Designing a minibinder for a bacterial MoaD/ThiS family protein

A phenylalanine on a strand marks the site on this target, a bacterial MoaD/ThiS family protein. With a nearby methionine, tyrosine and proline it forms a hydrophobic patch, bordered by loops whose backbone is open to hydrogen bonding.

Target sequence: MKVEVSLYGSLARYLPEGTQGRTVVLDCPDGATVEQVIDQLGIPKPYPTMLLVNGIHADPDTPLNEGDPLALFPPLAGGYNGVPMPKTADCDE

The starting binder, 82 residues in four helices: SIEEIEARRIEKKIREIARLLGEKIGLSEKEVRRELRKVAKKKGLRESLILLRKNKLLVRHSEDPDEIKEIYEGFVKINLAQ

All structures and binding changes here are computed, not measured. Each candidate makes one or two replacements in the working design, meaning the best binder so far.

Q: Binder Glu47, in helix 3, hydrogen-bonds to the target's His57 backbone. Binder Glu70, in helix 4, bonds to the target's Gly9 backbone and forms a salt bridge with its Arg22. What do E47A and E70L together do to binding?

A: They are predicted to impair it severely and are not kept. The binder has no reliable placement, so its new contacts are unknown. Neither new side chain can hydrogen-bond or pair with a charge, so either replacement could be responsible.

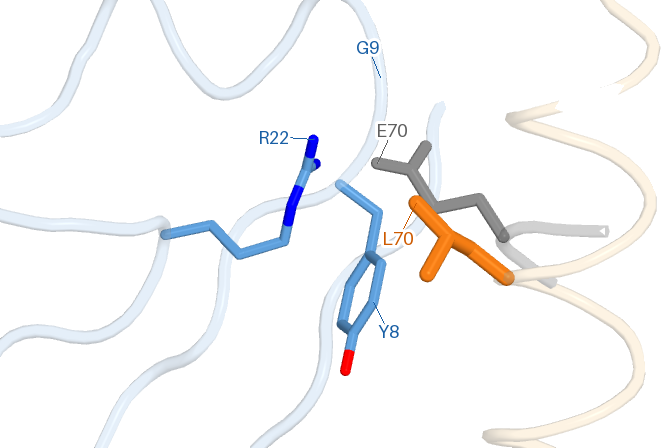
E70L with target Tyr8, Gly9 and Arg22, showing the old side chain in gray, the new one in orange and the target's residues in blue. These views use one predicted model apiece and draw its polar contacts as dashes; a bond that most other predictions lack is treated as absent in the text.

Q: Binder Glu6, in helix 1, has no regular target contact, while Glu47 bonds to target His57. Would swapping the working design for the E6I and E47I candidate improve it?

A: No, the prediction is a major setback, and the docking becomes uncertain. Isoleucine cannot make the bond to target His57, a plausible cause, though E6I may contribute.

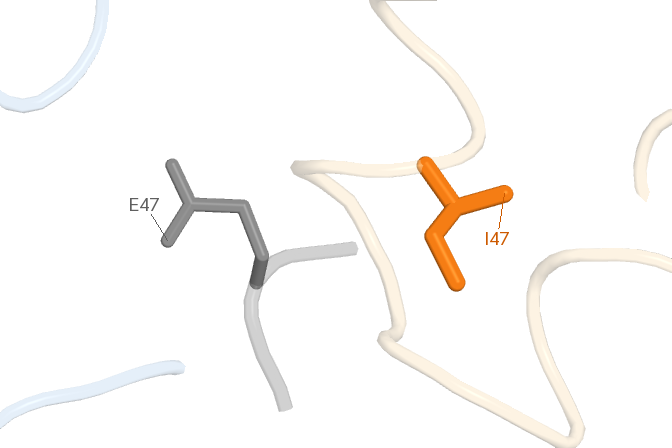
A close view of E47I in the binder.

Q: Binder Lys54, in helix 3, bonds to the target's Thr49 backbone and lies against its Met50 and His57. Binder Gly74, in helix 4, grazes target Tyr8 and Phe73. What do K54L and G74W do to affinity?

A: They sharply reduce predicted affinity, leaving no trustworthy arrangement of the complex. Leucine lacks lysine's bonding amine, and tryptophan may be too bulky where the helix passes the target's rings. The two effects cannot be separated.

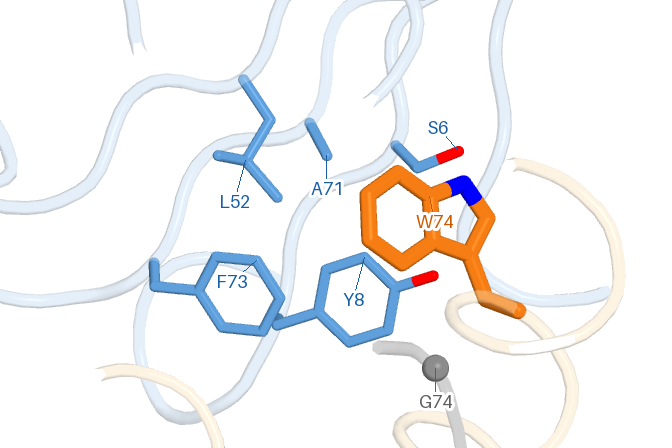
G74W with target Ser6, Tyr8, Leu52, Ala71 and Phe73.

Q: Binder Lys12, in helix 1, makes no lasting contact with the target. Is the K12S candidate predicted to be the better binder?

A: No, it is predicted to be comparable, and the working design stands. Serine also finds no partner, which probably explains the tolerance. Elsewhere, binder Ile71 and Ile78 lose their packing against target Phe73 without evident cost.

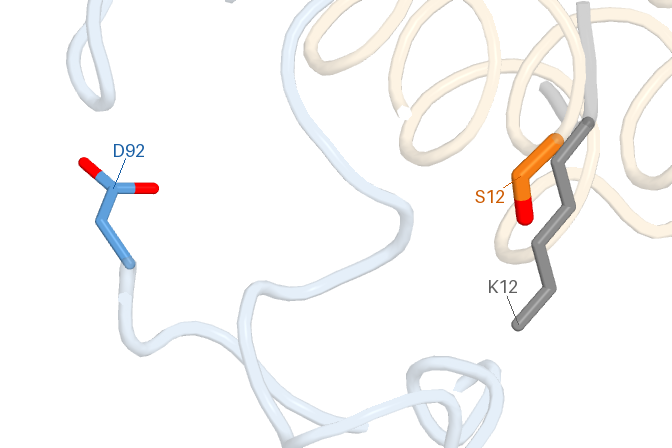
K12S with target Asp92.

Q: Binder Lys43, in helix 2, bonds to the target's Gly55 backbone. Binder Glu67, in helix 4, rests on the target's Gly9 and bonds to its Ser10 backbone. Do K43V and E67L give the target a stronger partner?

A: No, a much weaker one is predicted, with no clear binding position. Both replacements put hydrocarbon where a polar group meets a target loop, so the lost hydrogen bonds are a likely cause.

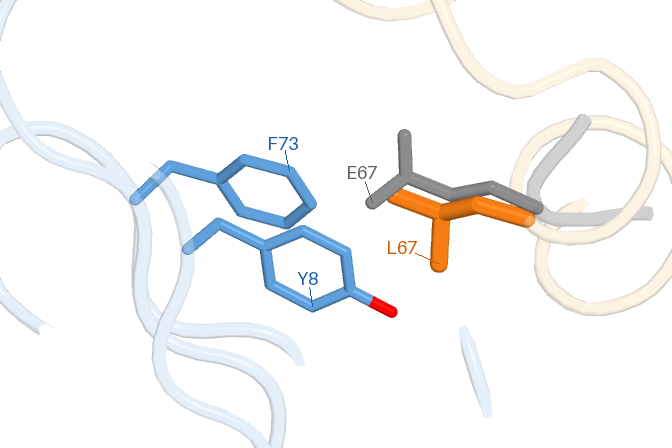
E67L with target Tyr8 and Phe73.

Q: K12H puts a ring in place of binder Lys12, which has no settled partner on the target. What does that do to binding?

A: It leaves predicted binding about unchanged and is not adopted. Histidine gains no stable contact, and binder Lys56 loses its salt bridge to target Asp92, suggesting that this bridge contributes little.

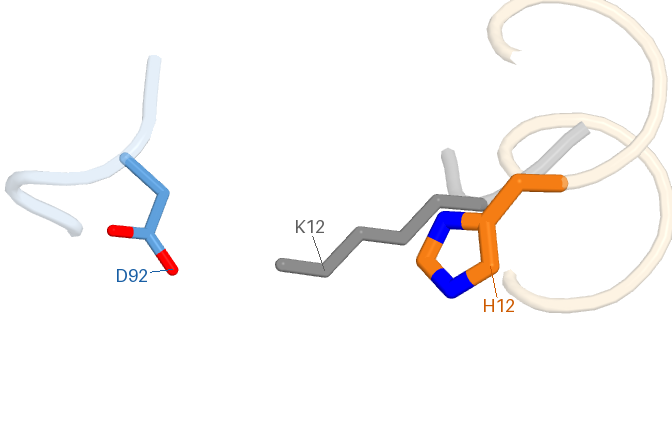
K12H with target Asp92.

Q: Binder Leu57, in helix 3, sits against target Leu76. Would switching to the L57P candidate be an improvement?

A: No, it is a large predicted setback, and the binder cannot be placed with confidence. Proline lacks the backbone hydrogen a helix needs, so besides removing the leucine it probably distorts a helix that carries much of the interface.

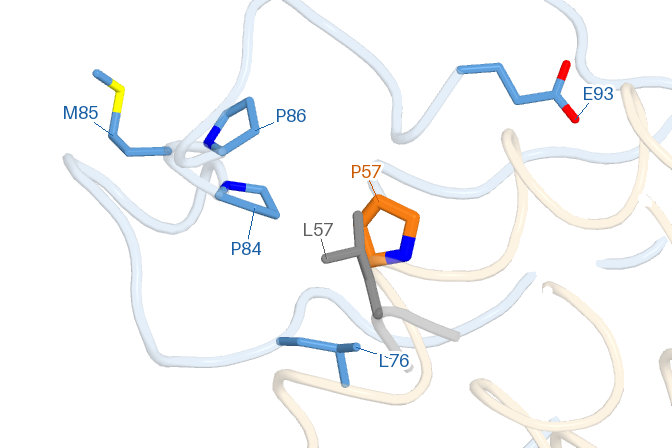
L57P with target Leu76, Pro84, Met85, Pro86 and Glu93.

Q: Binder Lys54 meets target Thr49, Met50 and His57, and binder Leu57 meets target Leu76. How do K54H and L57T affect affinity?

A: Computed affinity falls steeply, and no dependable contacts can be read. Histidine may not reach the backbone as lysine does, while threonine offers less hydrophobic surface than leucine and suits a helix less well. Either could account for the fall.

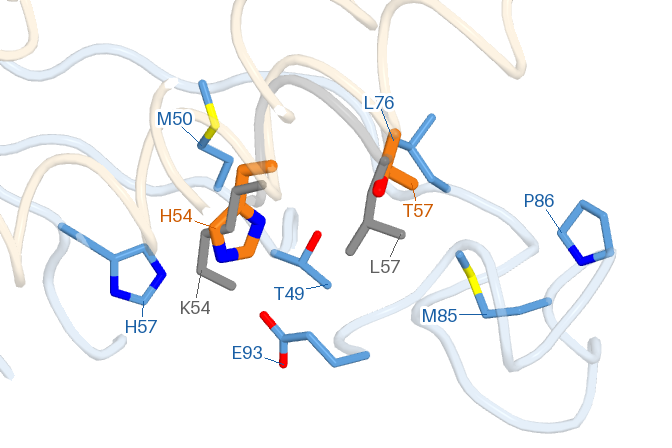
K54H and L57T with target residues including Thr49, Met50, His57 and Leu76.

Q: Binder Glu47 bonds to the target's His57 backbone, and binder Phe75, in helix 4, presses on target Met50. Is the candidate with E47P and F75M predicted to bind better?

A: No, it is predicted to be far worse, with its position on the target unresolved. Proline removes the bonding carboxylate, and flexible methionine may cover the patch less well than a flat ring. Neither replacement is tested alone.

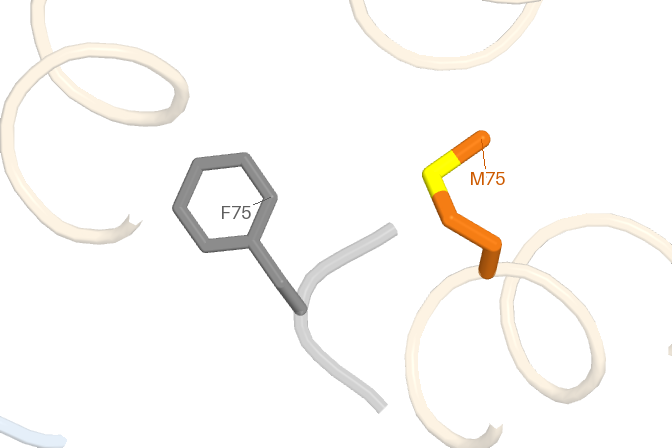
A close view of F75M in the binder.

Q: Binder Lys38, in helix 2, has no persistent target contact, and binder Gly74 just brushes target Tyr8 and Phe73. Do K38E and G74A make a stronger partner?

A: No, the modelled partner is far weaker and has no convincing fit. The old contacts do little to explain this. Even a methyl group may crowd position 74, or the charge reversal may unsettle the binder.

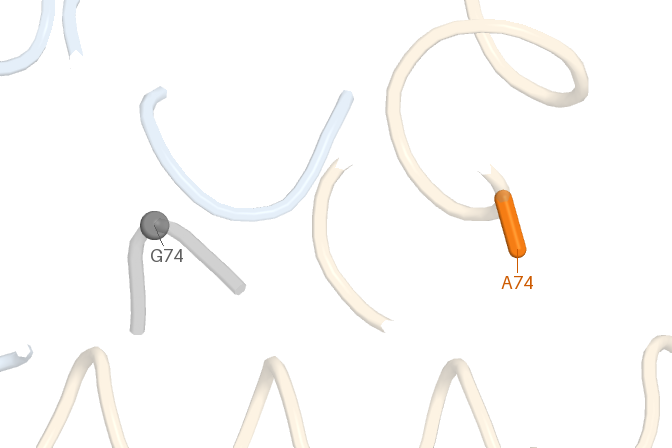
A close view of G74A in the binder.

Q: Binder Glu47 and Glu67 bond to the backbone of target His57 and Ser10, respectively. What happens to binding with E47S and E67I?

A: Predicted binding is badly impaired, and the geometry of the complex is in doubt. Serine may be too short to stand in for glutamate, and isoleucine has no polar group, so both loop attachments may be lost.

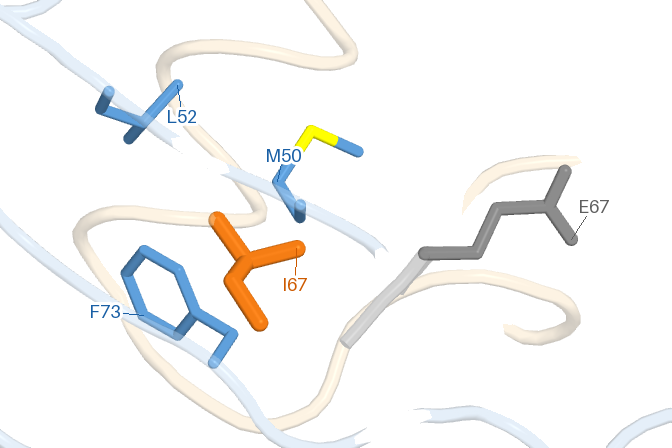
E67I with target Met50, Leu52 and Phe73.

Q: Binder Lys13, in helix 1, forms a salt bridge with target Asp92. Would K13T improve on the working design?

A: No, it is a lateral change in the prediction, so the starting sequence remains the working design. Threonine holds no target residue, and binder Lys56 also lets go of target Asp92. These charge pairs near the end of the target chain appear dispensable.

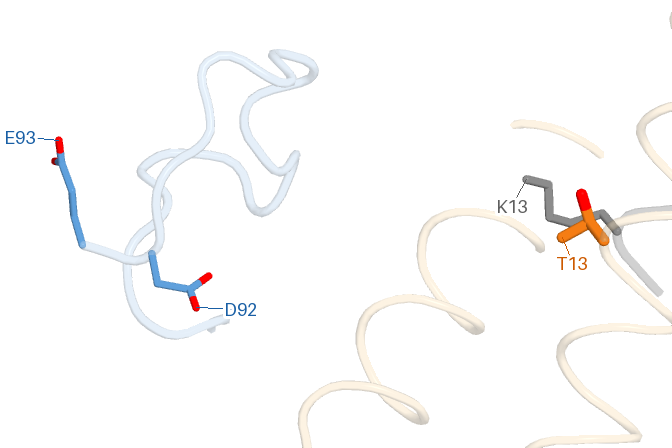
K13T with target Asp92 and Glu93.

Q: Binder Glu70 links the target's Gly9 backbone and Arg22 side chain. What does E70D do to affinity?

A: It raises predicted affinity, and this candidate becomes the working design. Aspartate keeps both the hydrogen bond and the salt bridge, so the contacts alone do not explain the gain. Its shorter side chain may give up less freedom on making the same bonds.

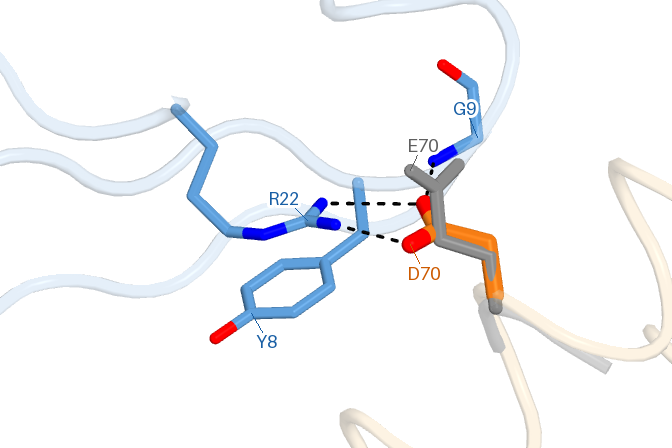
E70D with target Tyr8, Gly9 and Arg22.

Q: Binder Lys12 now skims target Glu93, while binder Lys54 bonds to the target's Thr49 backbone and leans on its Met50. Is the K12H and K54Y candidate predicted to be better?

A: No, it is predicted to be much worse, with no credible docking. Since K12H alone is about neutral in the starting design, suspicion falls on K54Y. A rigid ring probably cannot mimic lysine's slender chain and terminal amine.

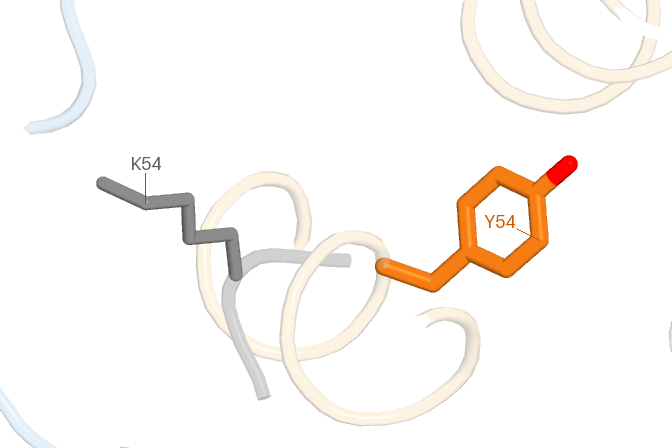
A close view of K54Y in the binder.

Q: Neither binder Leu27, in a loop, nor binder Asn55, in helix 3, is in regular contact with the target. Do L27F and N55L give it a stronger partner?

A: Yes, a stronger one is predicted, and both join the working design. Binder Leu55 lightly touches target Met50, while binder Phe27 gains no firm contact. Leucine may extend the hydrophobic face, but so faint a touch is a thin explanation, and either replacement could act within the binder's fold.

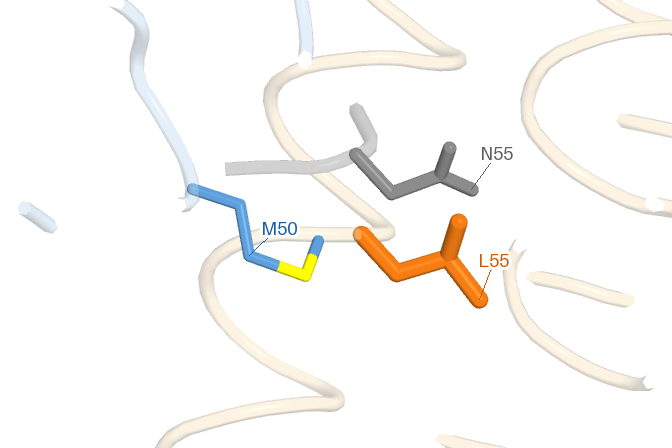
N55L with target Met50.

Q: Binder Glu16, in helix 1, lies near the like-charged target Asp92 in the starting design but now has no consistent contact. Binder Asn79, in helix 4, only just reaches target Leu52 and Gly55. What do E16K and N79Q do to binding?

A: They greatly enhance predicted binding, and both are carried forward. Binder Gln79 hydrogen-bonds to the target's Gly55 backbone, probably because glutamine is one carbon longer. Binder Lys16 has no fixed partner, though its charge may suit the target's acidic tail. The credit belongs to the pair.

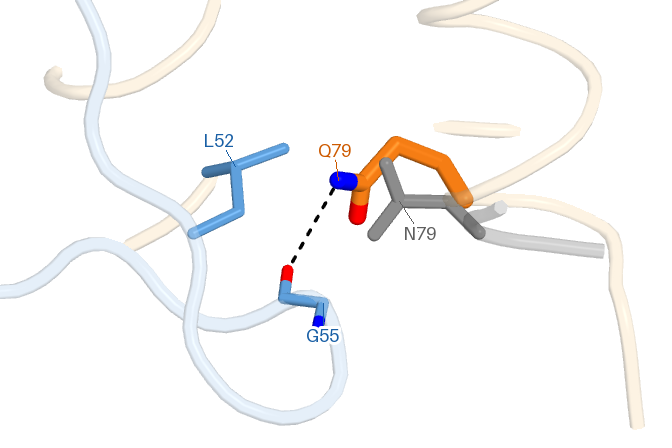
N79Q with target Leu52 and Gly55.

Q: Binder Ile78, in helix 4, nestles against target Tyr8, Leu52 and Phe73. Would trading the working design for the I78M candidate help?

A: No, it is a predicted setback and is dropped. Methionine keeps those neighbours and adds target Ala71, so lost contact is not the reason. Compact, branched isoleucine may fit more snugly and cost less to hold still.

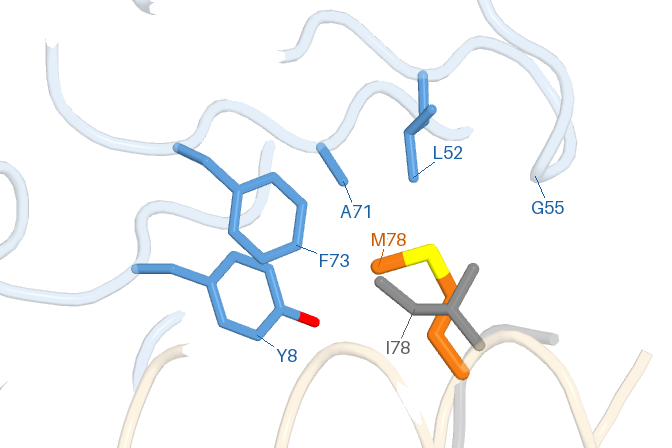
I78M with target Tyr8, Leu52, Gly55, Ala71 and Phe73.

Q: Binder His61, in helix 3, rests against target Leu76. How does H61F affect affinity?

A: It leaves computed affinity about the same and is not kept. Phenylalanine stays on target Leu76 and also reaches target Pro86. Either ring seems to serve, with little gained from the extra contact.

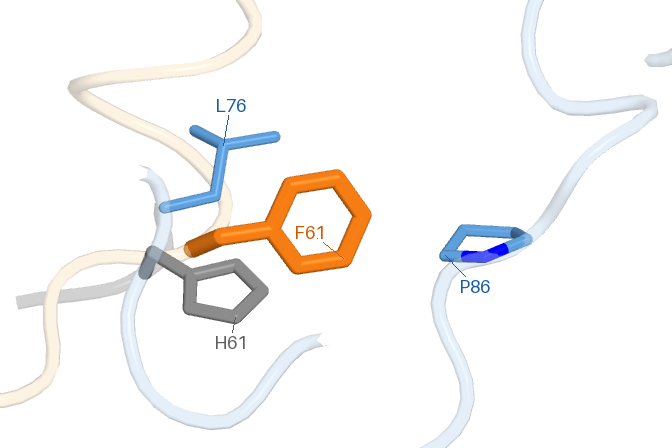
H61F with target Leu76 and Pro86.

Q: Binder Lys43 bonds to the target's Gly55 backbone. Binder Glu47 now lies along target Ile56 and His57, bonding to the latter's backbone and side chain. Is the K43D and E47L candidate predicted to be the better binder?

A: No, it is predicted to be far worse. Binder Asp43 loses hold of the target, and binder Leu47 merely grazes target His57. New packing appears, binder Leu51 against target Met50 and His57 and binder Lys54 against target Thr49, but it apparently cannot make up for the lost hydrogen bonds.

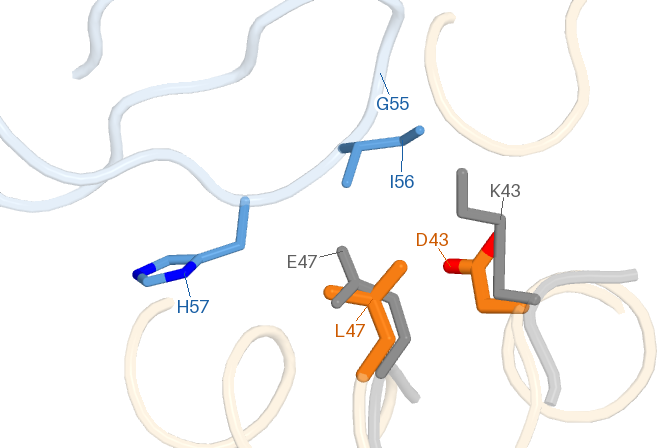
E47L and K43D with target Gly55, Ile56 and His57.

The best design overall carries E16K, L27F, N55L, E70D and N79Q. It is predicted to bind far better than the starting design, and its interface is modelled with confidence.

Its sequence: SIEEIEARRIEKKIRKIARLLGEKIGFSEKEVRRELRKVAKKKGLRESLILLRKLKLLVRHSEDPDEIKDIYEGFVKIQLAQ

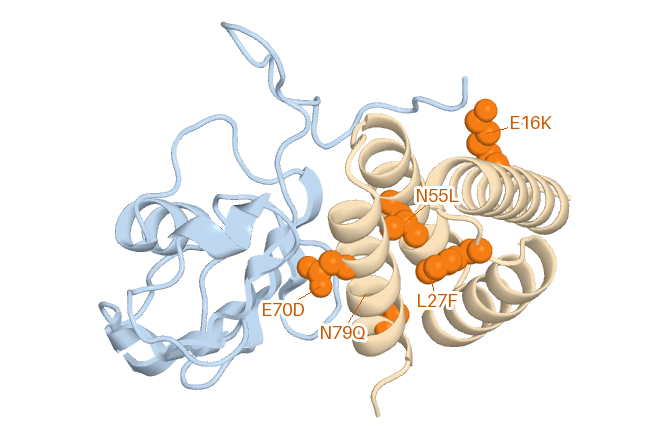
The whole final complex, with the target in pale blue, the binder in pale orange and the side chains that differ from the start as orange spheres.

For this target, the predictions favor a hydrophobic face on helices 3 and 4. Binder Leu58, Ile71, Phe75 and Ile78 cover the target patch of Tyr8, Met50, Leu52, Phe73 and Pro74, with isoleucine preferred over methionine at 78. Binder Ile50 rests on target His57, while binder Leu57 and a ring at 61 cover target Leu76. The roles of binder positions 50, 58 and 71 are inferred from structure alone.

Around that face, the predictions favor polar side chains of a length to reach the target's backbone: binder Lys43 and Gln79 to target Gly55, Glu47 to target His57, Lys54 to target Thr49, Glu67 to target Ser10, and Asp70 to target Gly9, with a salt bridge to target Arg22. Binder positions 12 and 13 tolerate the single replacements tried.

The predictions disfavor proline at binder position 57. They also argue against giving up the backbone hydrogen bonds or enlarging binder Gly74, although that evidence comes entirely from paired replacements.